Biochemist: The target is a PRC-barrel domain-containing protein from Actinomycetes: MLFSEATGRKVVSTETATSVGVVADYVVDPTLPGVVALTLAKTAGQGSTLPWPGITAFGADAVTVSTAAAVVAPDARLVELAGKSHALVGKRVLSTAGVALGSVLDVDFDPGSGRLAALLLAGGPIDATRLLGVGSYAAIVRA

The starting design is a 67-residue minibinder: SKENTVAKAEVLSPKGKIIYVEFENGDKFYAAYDEKKKKFVVAAGTISDKPSPKRKAKIKEAVKKLQ

The predicted pose of the binder on its target:
């Protein structure tokens, strides 16, 4: 599933059959690598963060949670990983050999586990297991 | 403290433009040579690309030693 496909998807509470927000962004841990939380827009609660374990199903039509309480304020680690400096889409990619590989156009992830499968660049996909780190300057991949 | 002590630093690229720095607590950073600024910058990390002032000084020290 691509980040671009999942963005804007409704997040629905199965307890109340009501929307609790929409998918706006992805919090990635580059060491997995995987999506560890979603950042939601149009939320009504105290937070905008949906930690991955709080997801019941990442479906084609909706992301489901059991209760709106699954949407929380992020802890300090999630705040750090959610920063603009860690955003993958648009990020310049550098290899450990010092080669610029272009910018990330999209990200492919497993909606069952949150694991990243690939970074999609104009030159083709890069296996996500090559991801070593992300920051404001670049994403670093193993050559 | 382990978070302010460099455990390992090494040049990753053949032309010395990518430098790896690992702290004793396991945190990892990648410094890249910025051609426009004519200096190394902290380009990426496993948790944060914005190390504390103490960690940034240790990264700069390690980069200088490898040059």
């Amino acid at each position: 599933m691509l980040f671009s496909e999942a963005t804007g998807r409704k997040v629905v509470s199965t307890e109340t059959a009501t929307s609790v927000g929409v998918v706006a962004d992805y919090v990635v841990d580059p060491t997995l690598p995987g999506v560890v939380a979603l950042t939601l827009a149009k939320t009504a609660g105290q937070g905008s963060t949906l930690p991955w374990p709080g997801i019941t199903a990442f479906g084609a039509d909706a992301v489901t949670v059991s209760t709106a309480a699954a949407v929380v304020a992020p802890d300090a680690r999630l705040v750090e990983l959610a920063g603009k400096s860690h955003a993958l889409v648009g990020k310049r990619v550098l290899s450990t050999a010092g080669v610029a590989l272009g910018s990330v156009l999209d990200v492919d992830f497993d909606p069952g586990s949150g694991r990243l499968a690939a970074l999609l660049l104009a030159g083709g996909p890069i296996d996500a297991t090559r991801l070593l780190g992300v920051g404001s300057y670049a994403a670093i991949v193993r050559a | 403290s382990k978070e302010n002590t460099v455990a390992k630093a090494e040049v990753l690229s053949p032309k010395g433009k990518i430098i790896y720095v690992e702290f004793e607590n396991g945190d990892k950073f990648y410094a890249a040579y910025d051609e426009k600024k004519k200096k190394f910058v902290v380009a990426a990390g496993t948790i944060s690309d914005k190390p504390s002032p103490k960690r940034k000084a240790k990264i700069k020290e390690a980069v200088k030693k490898l040059q």

Where do they meet?

Structural biologist: The binder's fourth strand pairs with the target backbone at V134, Y137 and A138. The following loop reaches target E80, H86 and S136, while binder residues 12 to 14 lie against target T96 and A97. All structures and effects discussed here come from computation, not from experiment.

Biochemist: What does L12H + S13M do in the binder's early loop?

Structural biologist: Computed binding goes down sharply. Originally, L12 rests on target T96, while S13 hydrogen-bonds to it through the backbone and touches target A97. The variant has no reliable placement, and neither substitution can be blamed alone.

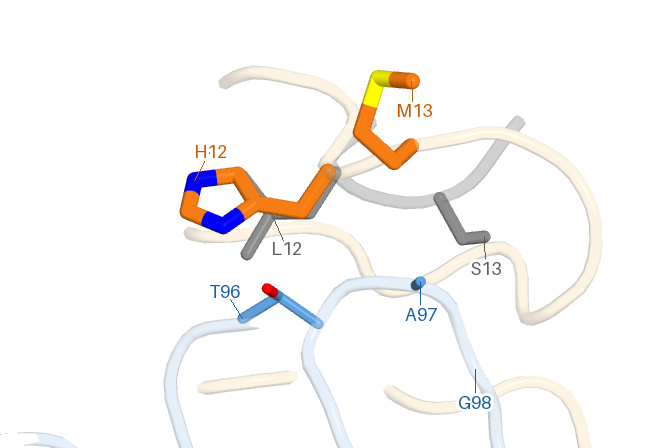
L12H + S13M near target T96, A97 and G98, with old side chains gray, new ones orange and target residues blue. In every panel, a dashed line is a polar contact in that particular model; a bond that most other predictions lack is treated as absent in the text.

Biochemist: And L12Q + A32L?

Structural biologist: That pair is predicted to be very harmful. Glutamine puts a polar group where leucine meets target T96, and leucine adds bulk where A32, in the third strand, meets target Y137. Either might disturb the fit, but no dependable complex emerges.

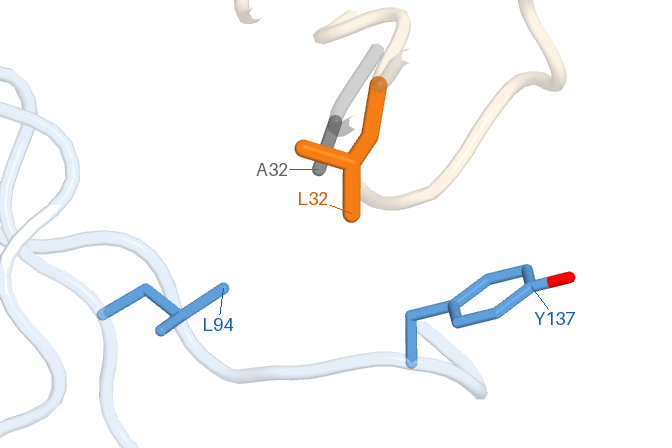
A32L beside target L94 and Y137.

Biochemist: What about L12F + A43I?

Structural biologist: It is expected to reduce affinity greatly. A43, in the fourth strand, lies against target Y137 and pairs with the backbone there and at A138. Larger side chains may crowd this spot or target T96, though the variant's position is too uncertain to tell.

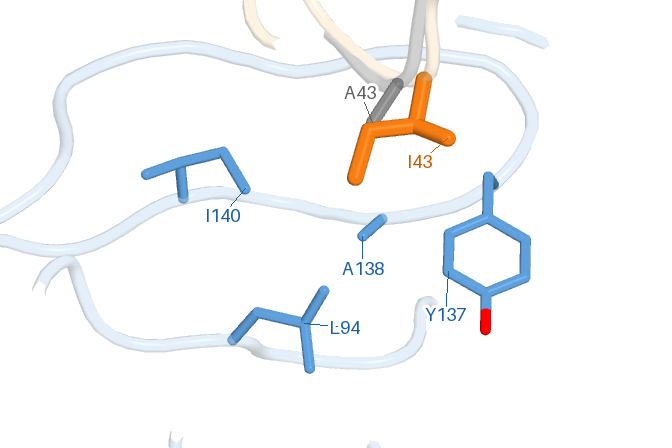
A43I with target L94, Y137, A138 and I140.

Biochemist: How does G45S fare, in that same strand?

Structural biologist: Computed binding goes up substantially, and this variant becomes the reference, the design that further substitutions are made on and compared with. Serine keeps glycine's backbone hydrogen bond to target V134. Binder A44 gains contact with target I140, although binder S48 loses its hydrogen bond to target E80 and binder D49 its packing against target S136. Serine may steady the strand, being less flexible than glycine.

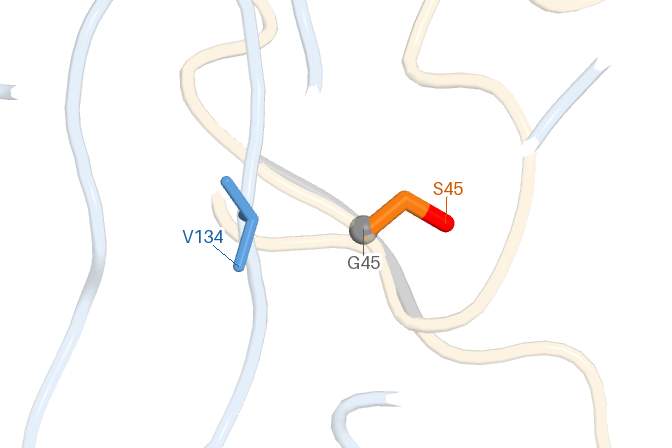
G45S next to target V134.

Biochemist: What happens with K17D?

Structural biologist: It is predicted to be helpful and joins the reference. The loop lysine has no lasting target contact, and aspartate only grazes target A97 and G98, so the contacts explain little.

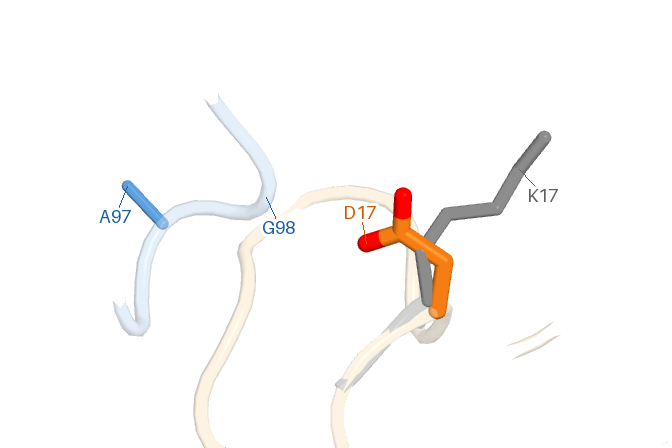
K17D near target A97 and G98.

Biochemist: And A44G?

Structural biologist: This is predicted to destabilize the complex. The fourth-strand alanine nestles against target G133, V134 and I140, whereas glycine merely skims that surface. Hydrogen bonds from binder A43 to target Y137 and binder D49 to target S85 also disappear. The methyl group probably fills a small hollow.

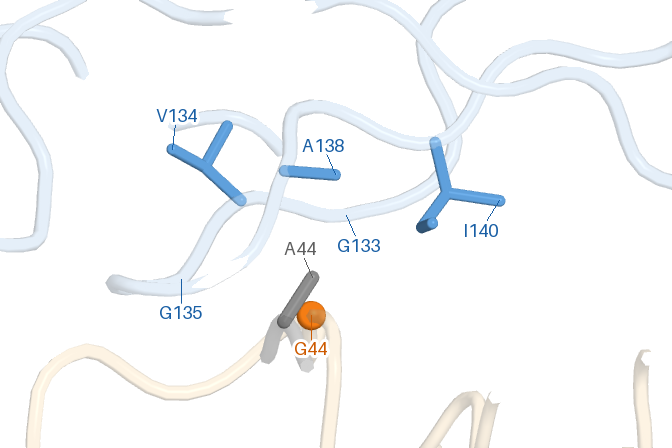
A44G among target G133, V134, G135, A138 and I140.

Biochemist: What does Y30W do in the third strand?

Structural biologist: It is predicted to be harmless but no real gain, so the reference keeps tyrosine. Both side chains cover target L132 and I140, with tryptophan also reaching G133. This hydrophobic patch seems to accept either aromatic.

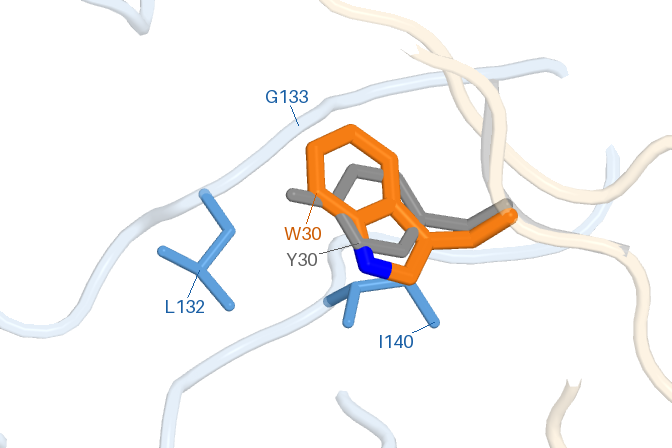
Y30W with target L132, G133 and I140.

Biochemist: How about Y30D + A44M?

Structural biologist: Computed binding falls steeply, leaving no trustworthy arrangement. A charge replaces the ring over target L132 and I140, and a long side chain replaces the methyl against target G133 and V134. Either could be responsible.

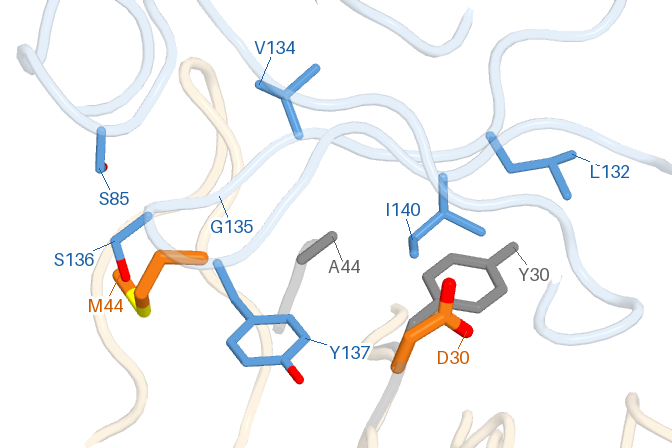
Y30D + A44M overlaid on the reference pose, with target S85, L132, V134, G135, S136, Y137 and I140.

Biochemist: And D17I?

Structural biologist: It is expected to reduce affinity, even though isoleucine sits against target G98, which aspartate only brushes. Since aspartate outperforms both lysine and isoleucine, it may suit the shape or electrostatics of this binder loop.

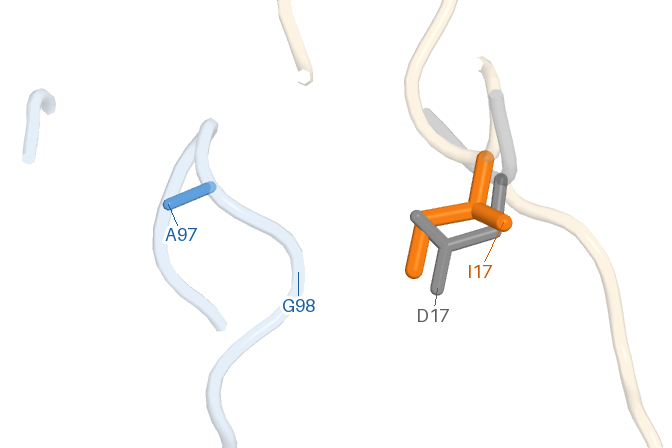
D17I beside target A97 and G98.

Biochemist: What comes of Y30M + D49K?

Structural biologist: Together they are predicted to destabilize the complex severely, and the binder cannot be placed with confidence. Methionine removes the ring over target L132 and I140. Lysine reverses the charge of a loop residue that hydrogen-bonds to target S85 and S136. Their effects cannot be separated here.

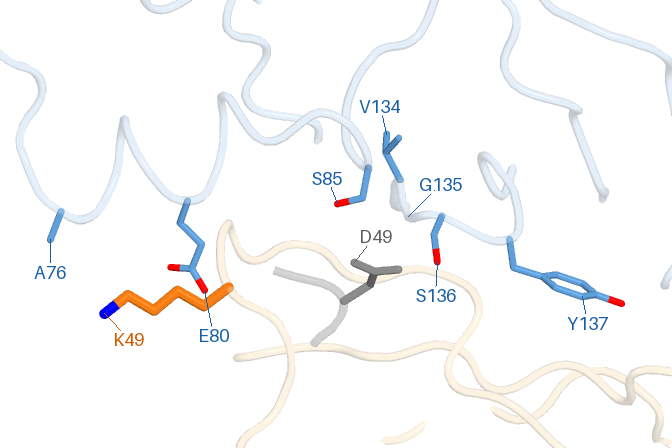
D49K overlaid on the reference pose, with target residues including E80, S85, G135 and S136.

Biochemist: And A31L + I47G?

Structural biologist: Computed binding goes up, and both enter the reference. Neither residue at strand position 31 steadily touches the target, and G47 retains isoleucine's backbone hydrogen bond to target H86. Binder T46 gains a backbone hydrogen bond to target R77, while those from binder A43 to target Y137 and binder D49 to target S85 are lost. Glycine may let the loop settle differently, or leucine may support the binder's fold.

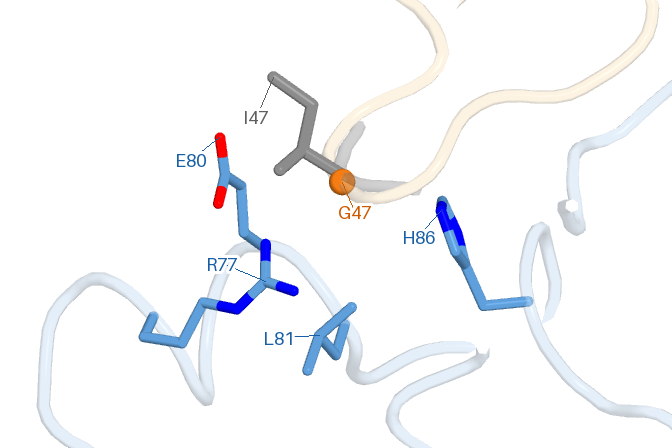
I47G near target R77, E80, L81 and H86.

Biochemist: How does L12V + Y30A fare?

Structural biologist: A large drop in affinity is expected. Valine shortens the side chain resting on target T96, and alanine takes away the ring covering target L132 and I140. Lost hydrophobic contact is a plausible cause, but the modelled complex is too uncertain to show which change matters.

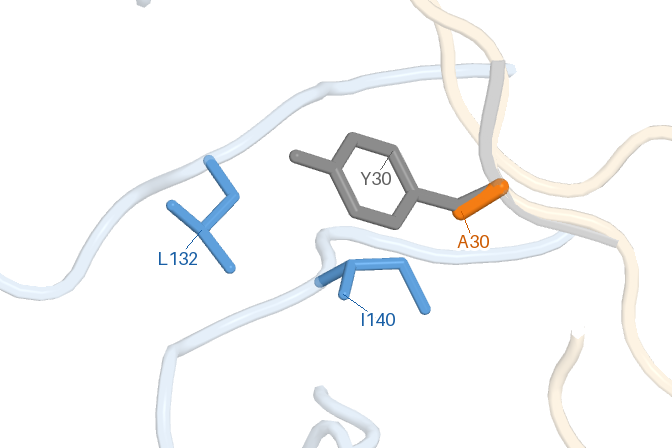
Y30A overlaid on the reference pose, with target L132 and I140.

Biochemist: What does D49V do?

Structural biologist: It is predicted to be very harmful. Aspartate lies against target G135 and hydrogen-bonds to S136, including its backbone. Valine gives this up and touches target H86 instead. Its side chain cannot hydrogen-bond, which suggests that aspartate's particular grip on target S136 anchors the loop.

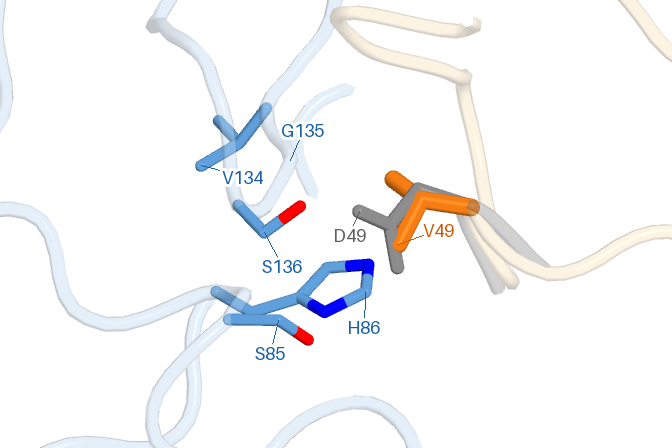
D49V with target S85, H86, V134, G135 and S136.

Biochemist: And A44S + D49T?

Structural biologist: Computed binding goes far down. Serine keeps alanine's contacts with target G133 and V134 but not I140. Threonine trades the bonds to target S136 for a backbone hydrogen bond to target E80, and binder T46 and G47 lose theirs to target R77 and H86. The loop seems to shift, although either substitution could contribute.

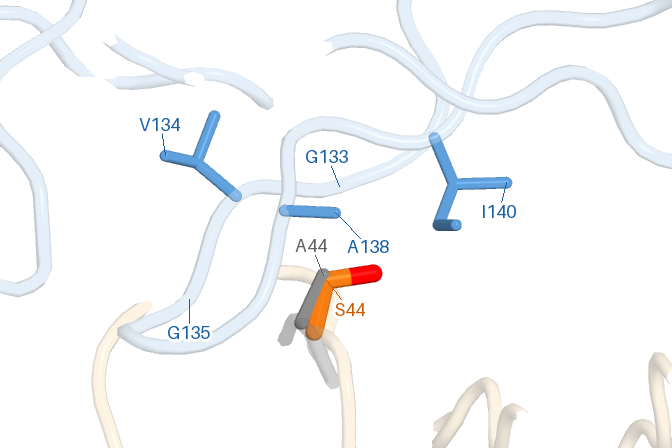
A44S among target G133, V134, G135, A138 and I140.

Biochemist: What about A32W?

Structural biologist: It is predicted to be harmful. Alanine touches only target Y137, while tryptophan also reaches R92 and L94, and binder K37 and A43 gain hydrogen bonds to Y137. However, binder I18 leaves target T96 and binder D34 leaves target Y137. The bulky ring may displace its neighbours at a cost that outweighs the new contacts.

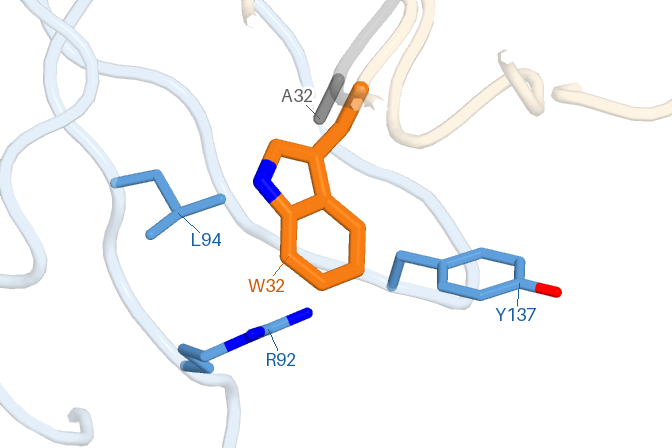
A32W beside target R92, L94 and Y137.

Biochemist: What happens with G47W?

Structural biologist: The substitution is predicted to destabilize the complex. Tryptophan keeps glycine's backbone hydrogen bond to target H86 and leans on target R77, while binder S48 regains its hydrogen bond to target E80. But binder D49 now lies close to that glutamate, and repulsion between the two negative charges may explain the loss.

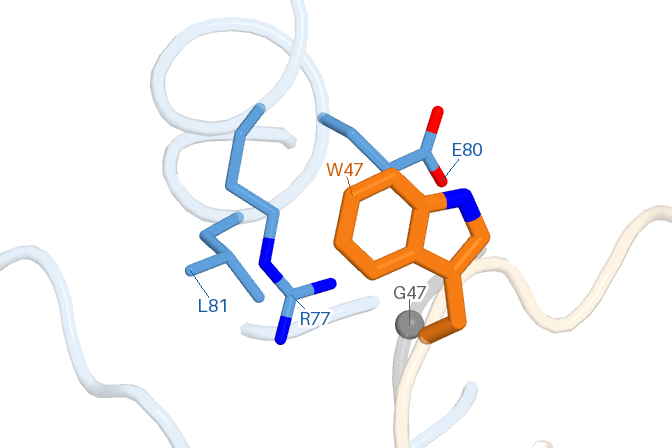
G47W near target R77, E80 and L81.

Biochemist: And A43F + S48Y?

Structural biologist: That is expected to reduce affinity sharply. Aromatic rings replace small side chains that meet target Y137 and E80, respectively. Crowding at either spot is possible, but there is no credible placement to confirm it.

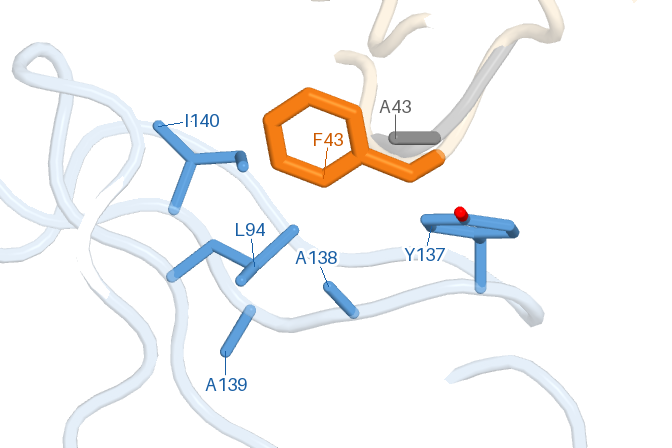
A43F overlaid on the reference pose, with target L94, Y137, A138, A139 and I140.

Biochemist: Which design comes out best overall?

Structural biologist: The one carrying K17D + A31L + G45S + I47G. Its computed binding is far better than the starting design's, and its interface is predicted with confidence. Its sequence is: SKENTVAKAEVLSPKGDIIYVEFENGDKFYLAYDEKKKKFVVAASTGSDKPSPKRKAKIKEAVKKLQ

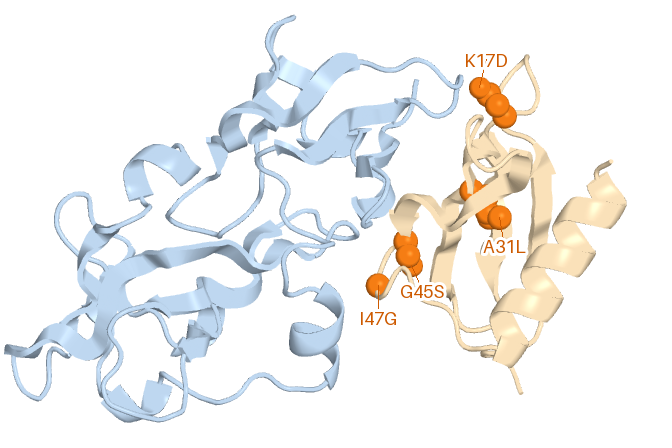
The whole final complex, with the target pale blue, the binder pale orange and side chains that differ from the start as orange spheres.

Biochemist: So what does this target want from a binder?

Structural biologist: The predictions favor a strand of small residues paired with the target backbone at V134 and A138. Binder position 44 prefers alanine to glycine, and position 45 prefers serine to glycine. Beside that strand, they favor an aromatic at binder position 30 over target L132 and I140, and aspartate at 49 to hydrogen-bond with target S136. Aspartate at 17 also helps, as do binder L31 and G47 together, though the reasons are less clear.

They disfavor tryptophan at binder positions 32 and 47, despite the added contacts, and every tested replacement of D49. Binder L12 and S13 against target T96, and binder A43 against target Y137, also seem worth keeping, although the evidence there comes only from paired substitutions.